The site on this Campylobacter hemerythrin-like domain-containing protein poses a mixed chemical problem. Aromatic and aliphatic side chains lie among acids and lysines, spread over helices and loops, so a binder has to cover greasy surface while satisfying the polar groups beside it. The design is a 92-residue helical minibinder. All structures and outcomes here come from computation, and none from measurement.

Target sequence: MEVKWSRDFSIKNMQLDKQHELIFEITNLANDLALNIQDNNTQHKNDLKQILVKLFQYIKIHFKDEEKFMESIDFPLIEEHKKSHQILVEKTKELLEHSDNIVKMSQELSILTKDWILDHFANEDLWIANFTKKPYTFKKSIIP

Starting binder: GSLSALSLQELNRRVGRDIRRFVRVLEREGVEADDILELENALPILLVYTARGKISEDDAKEELFELFREFGYSSRQERVFRRVVDEIWASQ

The predicted pose of the binder on its target:
Amino acid sequence: MEVKWSRDFSIKNMQLDKQHELIFEITNLANDLALNIQDNNTQHKNDLKQILVKLFQYIKIHFKDEEKFMESIDFPLIEEHKKSHQILVEKTKELLEHSDNIVKMSQELSILTKDWILDHFANEDLWIANFTKKPYTFKKSIIP
Amino acid sequence: GSLSALSLQELNRRVGRDIRRFVRVLEREGVEADDILELENALPILLVYTARGKISEDDAKEELFELFREFGYSSRQERVFRRVVDEIWASQ
Repeated sequence: MEVKWSRDFSIKNMQLDKQHELIFEITNLANDLALNIQDNNTQHKNDLKQILVKLFQYIKIHFKDEEKFMESIDFPLIEEHKKSHQILVEKTKELLEHSDNIVKMSQELSILTKDWILDHFANEDLWIANFTKKPYTFKKSIIP
Repeated sequence: GSLSALSLQELNRRVGRDIRRFVRVLEREGVEADDILELENALPILLVYTARGKISEDDAKEELFELFREFGYSSRQERVFRRVVDEIWASQ
């Protein structure tokens, strides 16, 4: 499955937007390698494992940077967003732990891409982007 | 409530669907794009805060009603707005 970053996903932060693009690129490369399992050998398995390690490392760096950004703009849903980040990190770690089973890894990578990465960027990160375009300010009585 | 028992992923998917339906209704009623964006930004925050018990349903709805009232639309548009807001929380 291919995932594509677009300007509709922009959160008005060039560094974070670039990191999103890179995560999409790494995810697409991983999926392309997994789809070639029938042609693969030990080299394809090792290449996919290296890409998944890189994905895990970049996701952790990105989430830390995104959490700093959310703090800097007083984003109201930062605690919920942090919980989603922890779940995504755990899912990526589980995928890496199964990297020696190509069939299982391919299935789990598809799930990670579709059900976790796409949903996170399409919903939760979009809410950050919309907030940066037009911040919403609560009435004083309901601010947590 | 029952929404607090849902997984975070399912909550976020539901909120996303509710927002898209909400925006579509407002566009059809002729609400200006900038006003829709402000309401669209408030809605996920209010839905998530309500689901987590940080604010009451009544306070969340009143916040949206006050925002819409400040825009100065017609009584008919306000009735449609109130109905869609009530429907969103009724599905919770």

Each step makes replacements in the template, meaning the best design so far, and is judged against it.

## Step 1: R20M

Binder Arg20, in helix 1, only grazes target Asn123. For the R20M variant, we'd expect weaker binding than the template's. No reliable pose emerges, and so marginal a contact does not explain the loss.

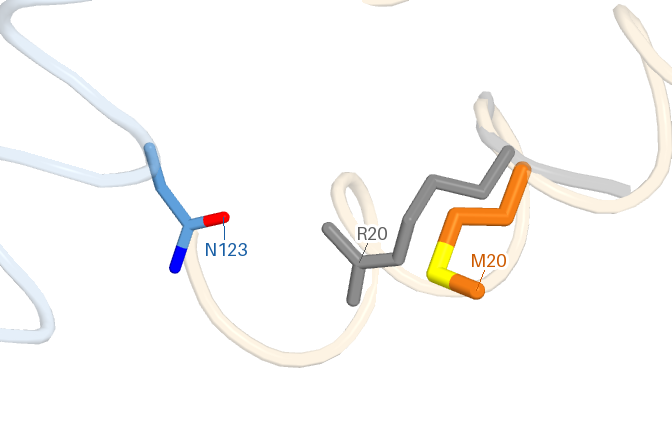
R20M laid onto the template's pose near target Asn123, with the old side chain gray, the new one orange and target residues blue. Only one of the repeated predictions is pictured each time, with dashes for its possible hydrogen bonds; the text counts only contacts that most of the models share.

## Step 2: A42T/D59Y

Binder Ala42 in helix 2 rests on target Tyr136, while Asp59 in helix 3 brushes target Ile142. With A42T/D59Y, predicted affinity falls. The variant cannot be placed with confidence. Branched threonine may crowd the target's tyrosine, but either replacement could be responsible.

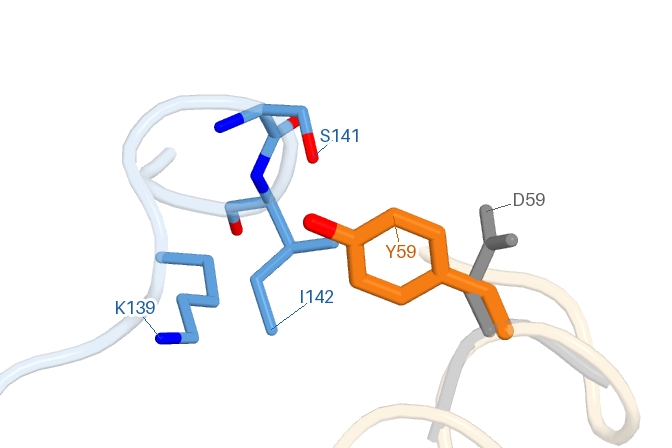
D59Y laid onto the template's pose, with target Lys139, Ser141 and Ile142.

## Step 3: Y49I/E63S

Binder Tyr49 hydrogen-bonds to the backbone of target Pro76 and lies against Leu77 and Pro144. Binder Glu63 hydrogen-bonds to target Tyr136 and the Lys139 backbone. The computed consequence of Y49I/E63S is impaired binding. The pose is uncertain; plausibly, the shorter side chains cannot reach the target's loops.

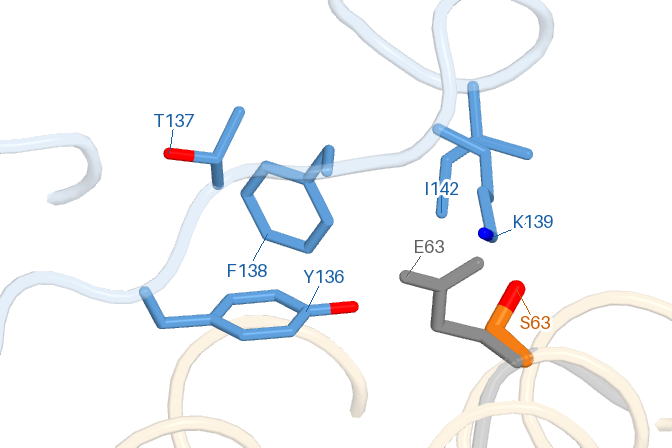
E63S laid onto the template's pose, with target Tyr136, Phe138, Lys139 and Ile142.

## Step 4: V48H

Binder Val48, in helix 2, sits against target Leu77 and Glu80. Introducing V48H greatly increases predicted affinity. His48 keeps both contacts and also reaches target Trp127, although binder Lys54 loses its salt bridge to Glu80. A flat, polar ring probably suits a spot bordered by both an indole and a carboxylate. This variant becomes the template.

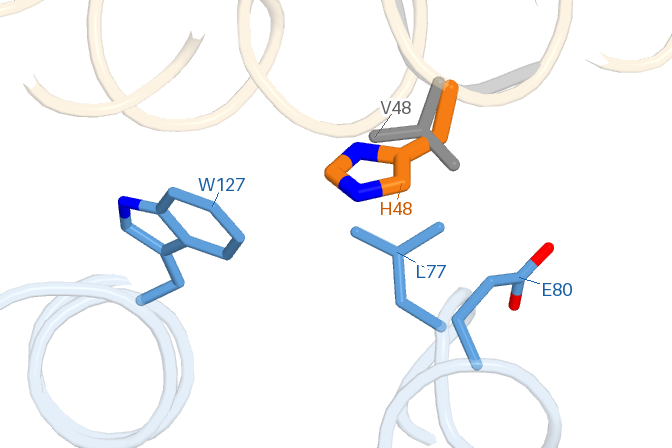
V48H among target Leu77, Glu80 and Trp127.

## Step 5: P44I/Y49W

In helix 2, binder Pro44 touches target Trp127, and Tyr49 now meets target Leu77 and Phe138. We'd expect P44I/Y49W to bind more strongly than the template. Ile44 stays on Trp127, while Trp49 spans target Phe138, Ile143 and Pro144. Binder Ile45 also gains target Phe131, though Ile19 leaves Trp127. Wider aromatic coverage may help, as may removing a helical proline. Both replacements are carried forward.

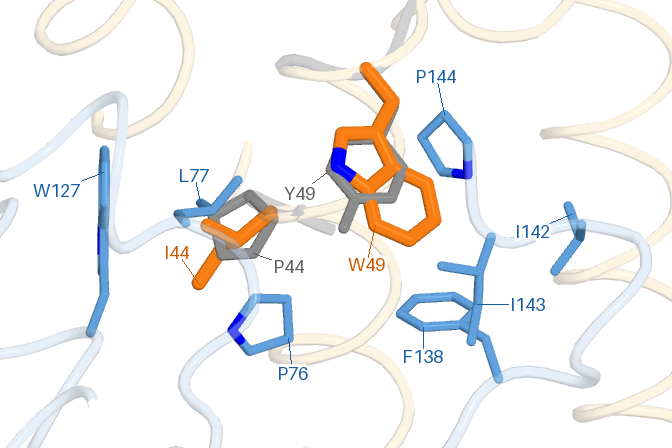
P44I/Y49W with target Trp127, Phe138, Ile143 and Pro144.

## Step 6: L8V/D34T

Binder Leu8, in helix 1, covers target Glu80, Lys83 and Ser84; binder Asp34 scarcely meets target Lys134. For L8V/D34T, modelled affinity drops. Val8 touches Ser84 and Ile87 instead, and Thr34 remains peripheral. The shorter reach at position 8 or the lost charge near Lys134 could be the cause.

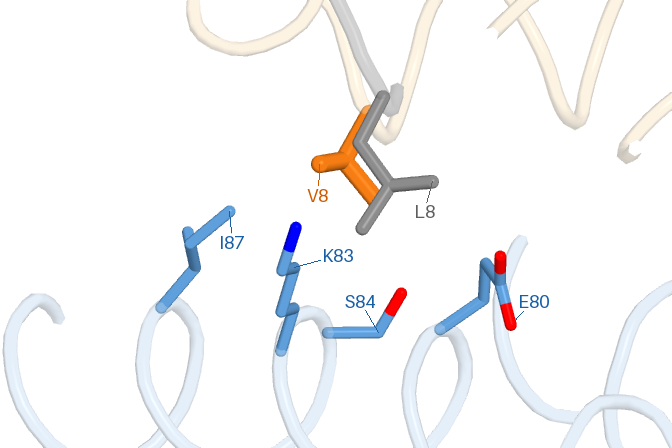
L8V with target Glu80, Lys83, Ser84 and Ile87.

## Step 7: E38A

Binder Glu38, in helix 2, lies along target Lys134 and Tyr136. What follows from E38A is a large predicted impairment. Ala38 has no stable contact, the pose shifts, and binder Leu8 loses its three target partners. Glutamate seems to help hold the binder in register.

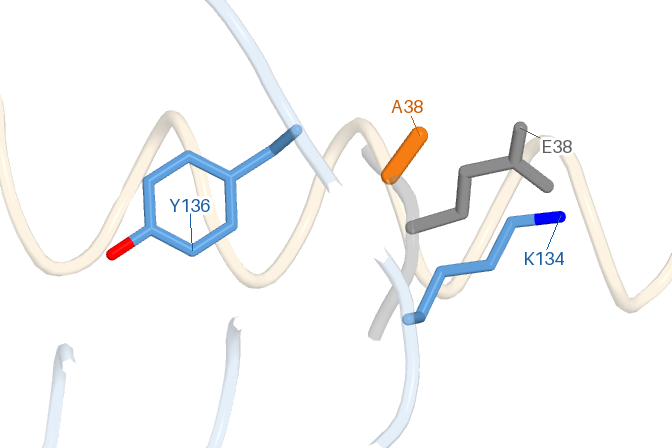
E38A beside target Lys134 and Tyr136.

## Step 8: L37Y

Neighbouring binder Leu37 nestles against target Asn130, Lys133 and Lys134. Introducing L37Y sharply decreases computed affinity. Tyr37 gains a hydrogen bond to Lys133 but leaves Asn130. Binder Glu38 also loses target Lys134, and Ile45 loses target Phe131, suggesting that the bulky ring unsettles helix 2.

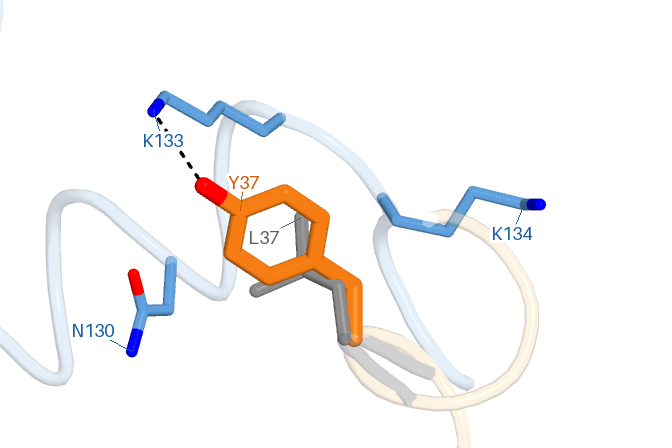
L37Y with target Asn130, Lys133 and Lys134.

## Step 9: N12R/K54E

Binder Asn12, in helix 1, hydrogen-bonds to target Glu124 and touches Trp127. Binder Lys54, in a loop, again pairs with target Glu80 in this template and touches Pro144. We'd expect much weaker binding for N12R/K54E. The binder adopts another pose, with neither new residue in steady contact. Arginine may be too long, and Glu54 would face a like charge.

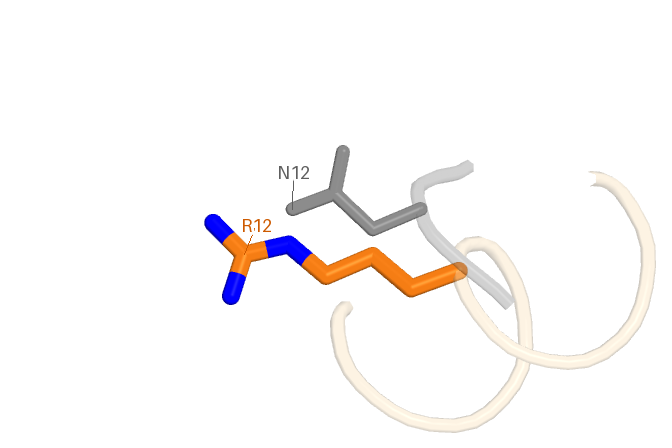
N12R with the old binder laid onto the new pose, where no target residue is close enough to draw.

## Step 10: E38Y/E63Q

Binder Glu38 contacts target Lys134 and Tyr136, while Glu63 hydrogen-bonds to Tyr136 and touches target Phe138 and Ile142. With E38Y/E63Q, predicted affinity falls steeply. Both new residues keep the same partners, so contacts do not explain it. Removing two negative charges near a lysine-bearing loop may matter.

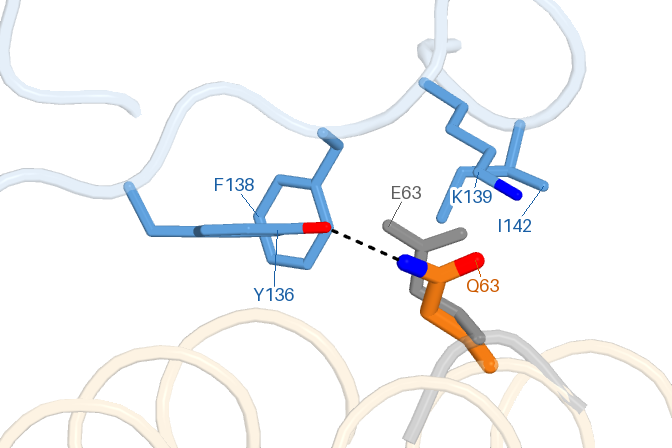
E63Q with target Tyr136, Phe138, Lys139 and Ile142.

## Step 11: I45A/H48W

Binder Ile45 sits among target Pro76, Leu77, Phe131 and Phe138, and His48 meets target Leu77 and Trp127. The modelled result of I45A/H48W is severely impaired binding. Ala45 no longer reaches Phe131. Trp48 adds target Glu80, but binder Asn12 loses its hydrogen bond to Glu124. An underfilled hydrophobic patch, an oversized ring or both may be to blame.

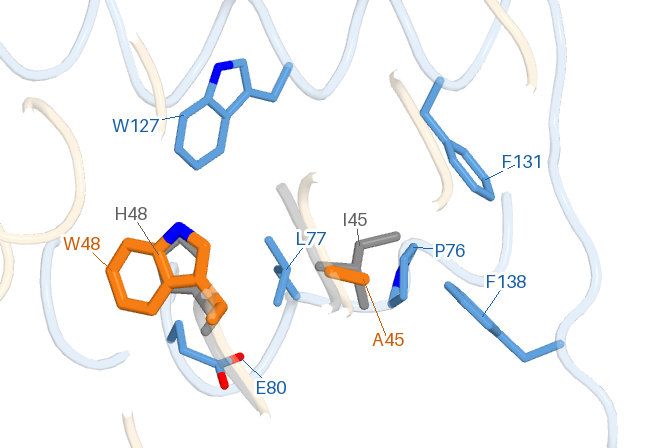
I45A/H48W with target Pro76, Leu77, Glu80, Trp127, Phe131 and Phe138.

## Step 12: N12R/I44A

Binder Asn12 and Ile44 both touch target Trp127, and Asn12 also bonds to target Glu124. Introducing N12R/I44A greatly lowers predicted affinity. No dependable pose results. Arg12 is shared with step 9, which casts suspicion on it, though alanine also offers Trp127 less surface.

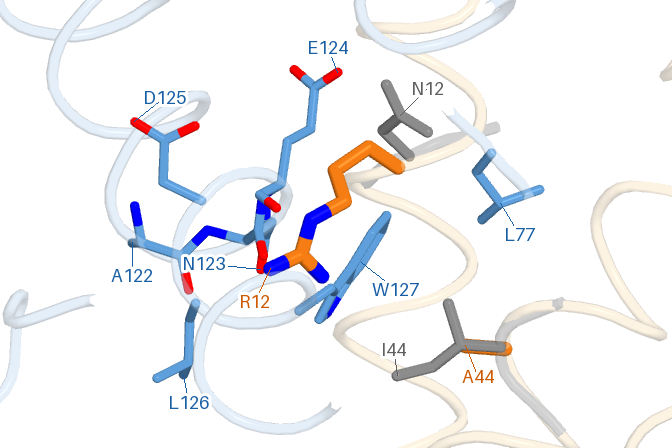
N12R/I44A laid onto the template's pose, with target Asn123, Glu124 and Trp127.

## Step 13: N12F

Here binder Asn12, the partner of target Glu124 and Trp127, is replaced alone. For N12F, we'd expect far weaker binding. Placement is again unreliable. Phenylalanine cannot donate a hydrogen bond, and arginine, which can, also fared poorly, so the position probably needs both polarity and small size.

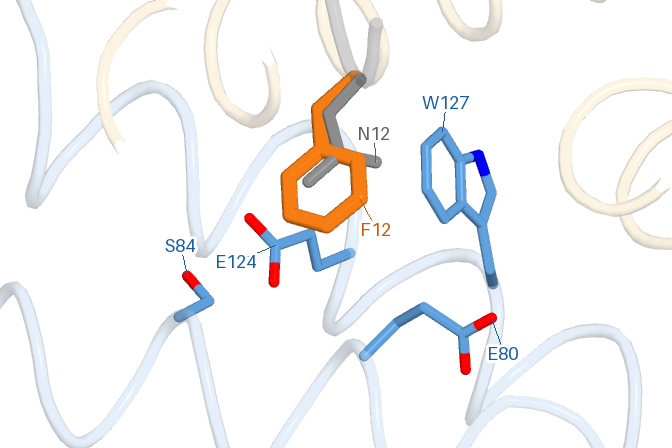
N12F with target Glu80, Ser84, Glu124 and Trp127.

## Step 14: E38I

Binder Glu38, against target Lys134 and Tyr136, is exchanged for a branched hydrophobe. With E38I, computed affinity drops a long way. Ile38 keeps only Lys134, and a new salt bridge from binder Asp34 to that lysine does not compensate. Alanine, tyrosine and isoleucine all lack glutamate's charge and flexible reach, which likely suit this spot.

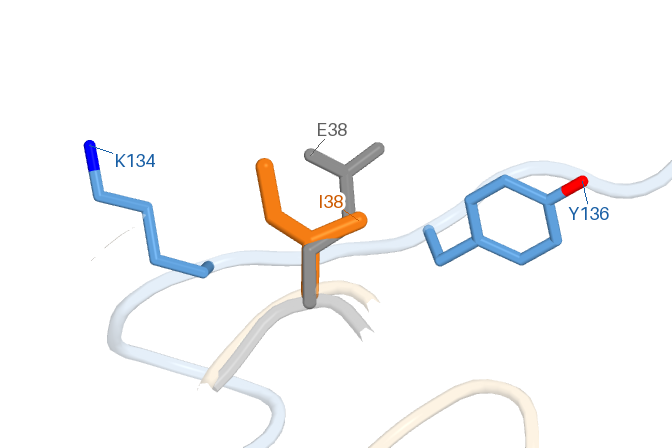
E38I beside target Lys134 and Tyr136.

## Step 15: G16A/I44N

Binder Gly16, in helix 1, lightly touches target Asn123 and Trp127, while Ile44 rests on Trp127. The predicted effect of G16A/I44N is enhanced binding. Ala16 now presses on Asn123, and Asn44 retains Trp127. Alanine may fill a gap and steady the helix, and position 44 apparently need not be hydrophobic, but their contributions cannot be separated. The pair joins the template.

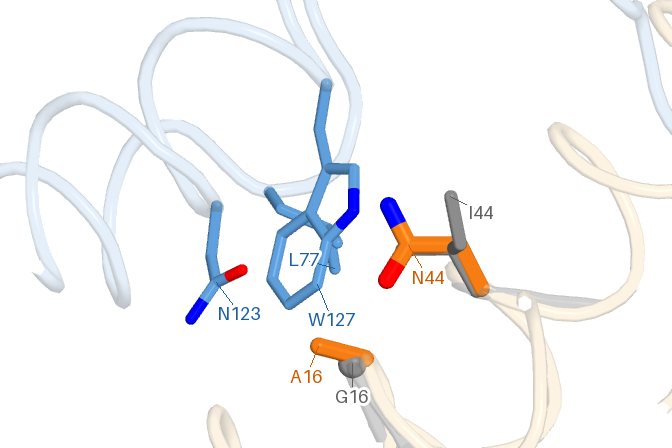
G16A/I44N with target Leu77, Asn123 and Trp127.

## Step 16: I55V

Binder Ile55, in a loop, leans on target Ile142. Introducing I55V leaves predicted affinity about unchanged. Val55 makes the same contact, so the extra carbon seems dispensable. The template keeps isoleucine.

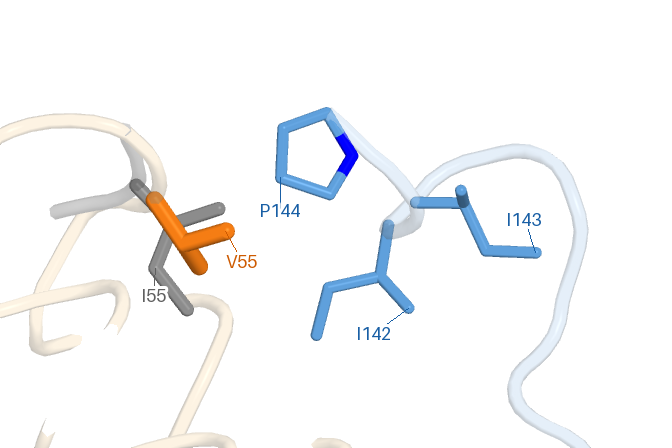
I55V near target Ile142, Ile143 and Pro144.

## Step 17: V15I/I45F

Binder Val15 touches target Trp127, and Ile45 occupies the patch formed by target Pro76, Leu77, Phe131 and Phe138. We'd expect V15I/I45F to bind much more weakly. Both new residues keep those partners, and binder Trp49 even gains Pro76 and Leu77. The contacts leave the loss unexplained, though overcrowding is possible.

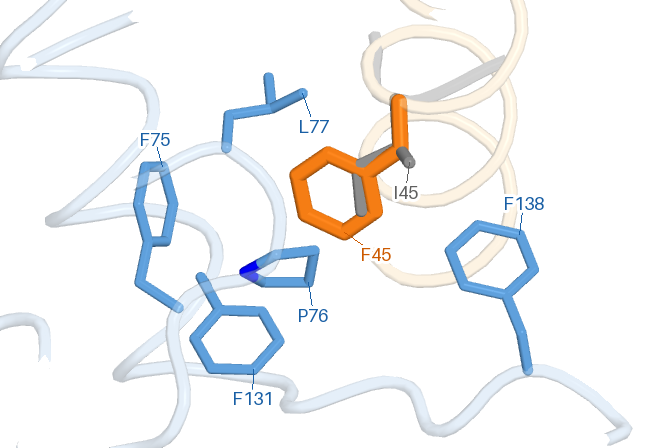
I45F among target Phe75, Pro76, Leu77, Phe131 and Phe138.

## Step 18: I19L/I45E

Binder Ile19 is back on target Trp127 in this template, and Ile45 fills the same hydrophobic patch. For I19L/I45E, modelled affinity falls sharply. Leu19 keeps Trp127, but Glu45 loses target Leu77 and Phe131. The cost of placing a carboxylate among nonpolar groups is the likelier cause, although it is not tested alone.

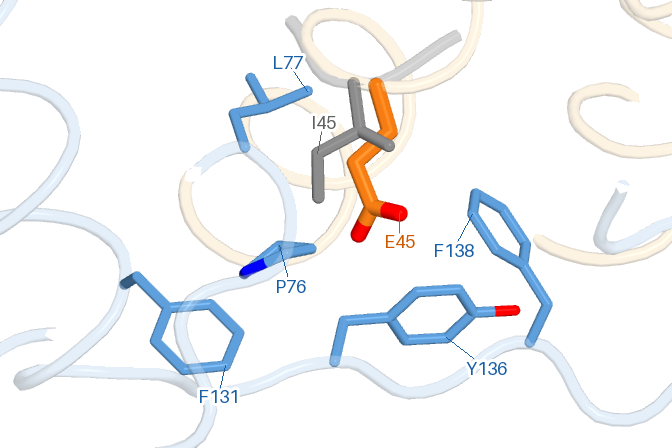
I45E with target Pro76, Leu77, Phe131, Tyr136 and Phe138.

## Step 19: Q9R/E70D

Binder Gln9 hydrogen-bonds to the backbone of target Asp115 and touches Trp116; binder Glu70 has no lasting contact. Q9R/E70D has essentially no net effect on predicted binding. Arg9 keeps Trp116 without the hydrogen bond, and Asp70 stays clear, suggesting that the bond is not essential. The template is retained.

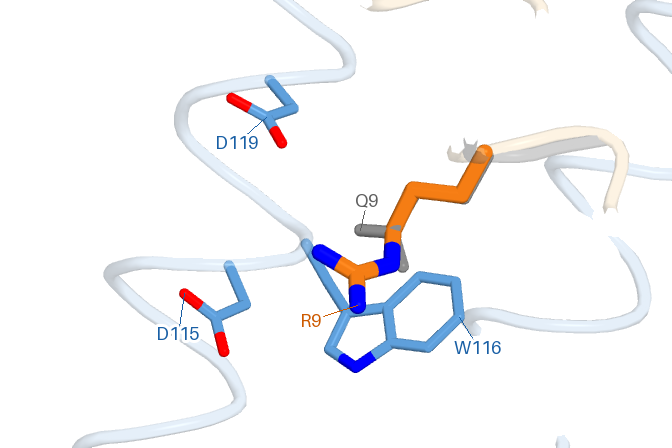
Q9R with target Asp115, Trp116 and Asp119.

## The resulting design

The best design overall comes from step 15 and carries G16A/P44N/V48H/Y49W relative to the start. Its interface is modelled with confidence, and it is predicted to bind far better than the starting binder.

Final binder: GSLSALSLQELNRRVARDIRRFVRVLEREGVEADDILELENALNILLHWTARGKISEDDAKEELFELFREFGYSSRQERVFRRVVDEIWASQ

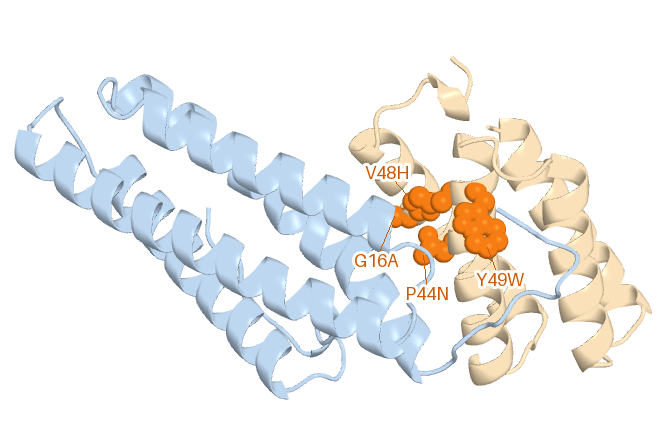
The whole final complex, with the target pale blue, the binder pale orange and the side chains that differ from the start as orange spheres.

## What the target wants

The predictions favor closely sized side chains around target Trp127 and the nearby hydrophobic patch. Histidine at binder position 48, bridging target Leu77 and Trp127, is the one gain traceable to a single replacement. Position 45 appears to need a medium aliphatic side chain such as isoleucine, since smaller, aromatic and charged alternatives all fare badly, albeit in paired replacements. Binder Trp49, over target Phe138 and Pro144, and Ala16 and Asn44 are also favored, each as part of a pair.

Around that core, the models prefer a small hydrogen-bond donor at binder position 12 for target Glu124, leucine at 37, and glutamate at 38 beside target Lys134 and Tyr136. Binder Leu8, Lys54 and Glu63 are worth keeping on less direct evidence, while positions 9, 55 and 70 tolerate the replacements tried. The predictions argue against bulk at 12 or 37, charge at 45, and uncharged substitutes for Glu38.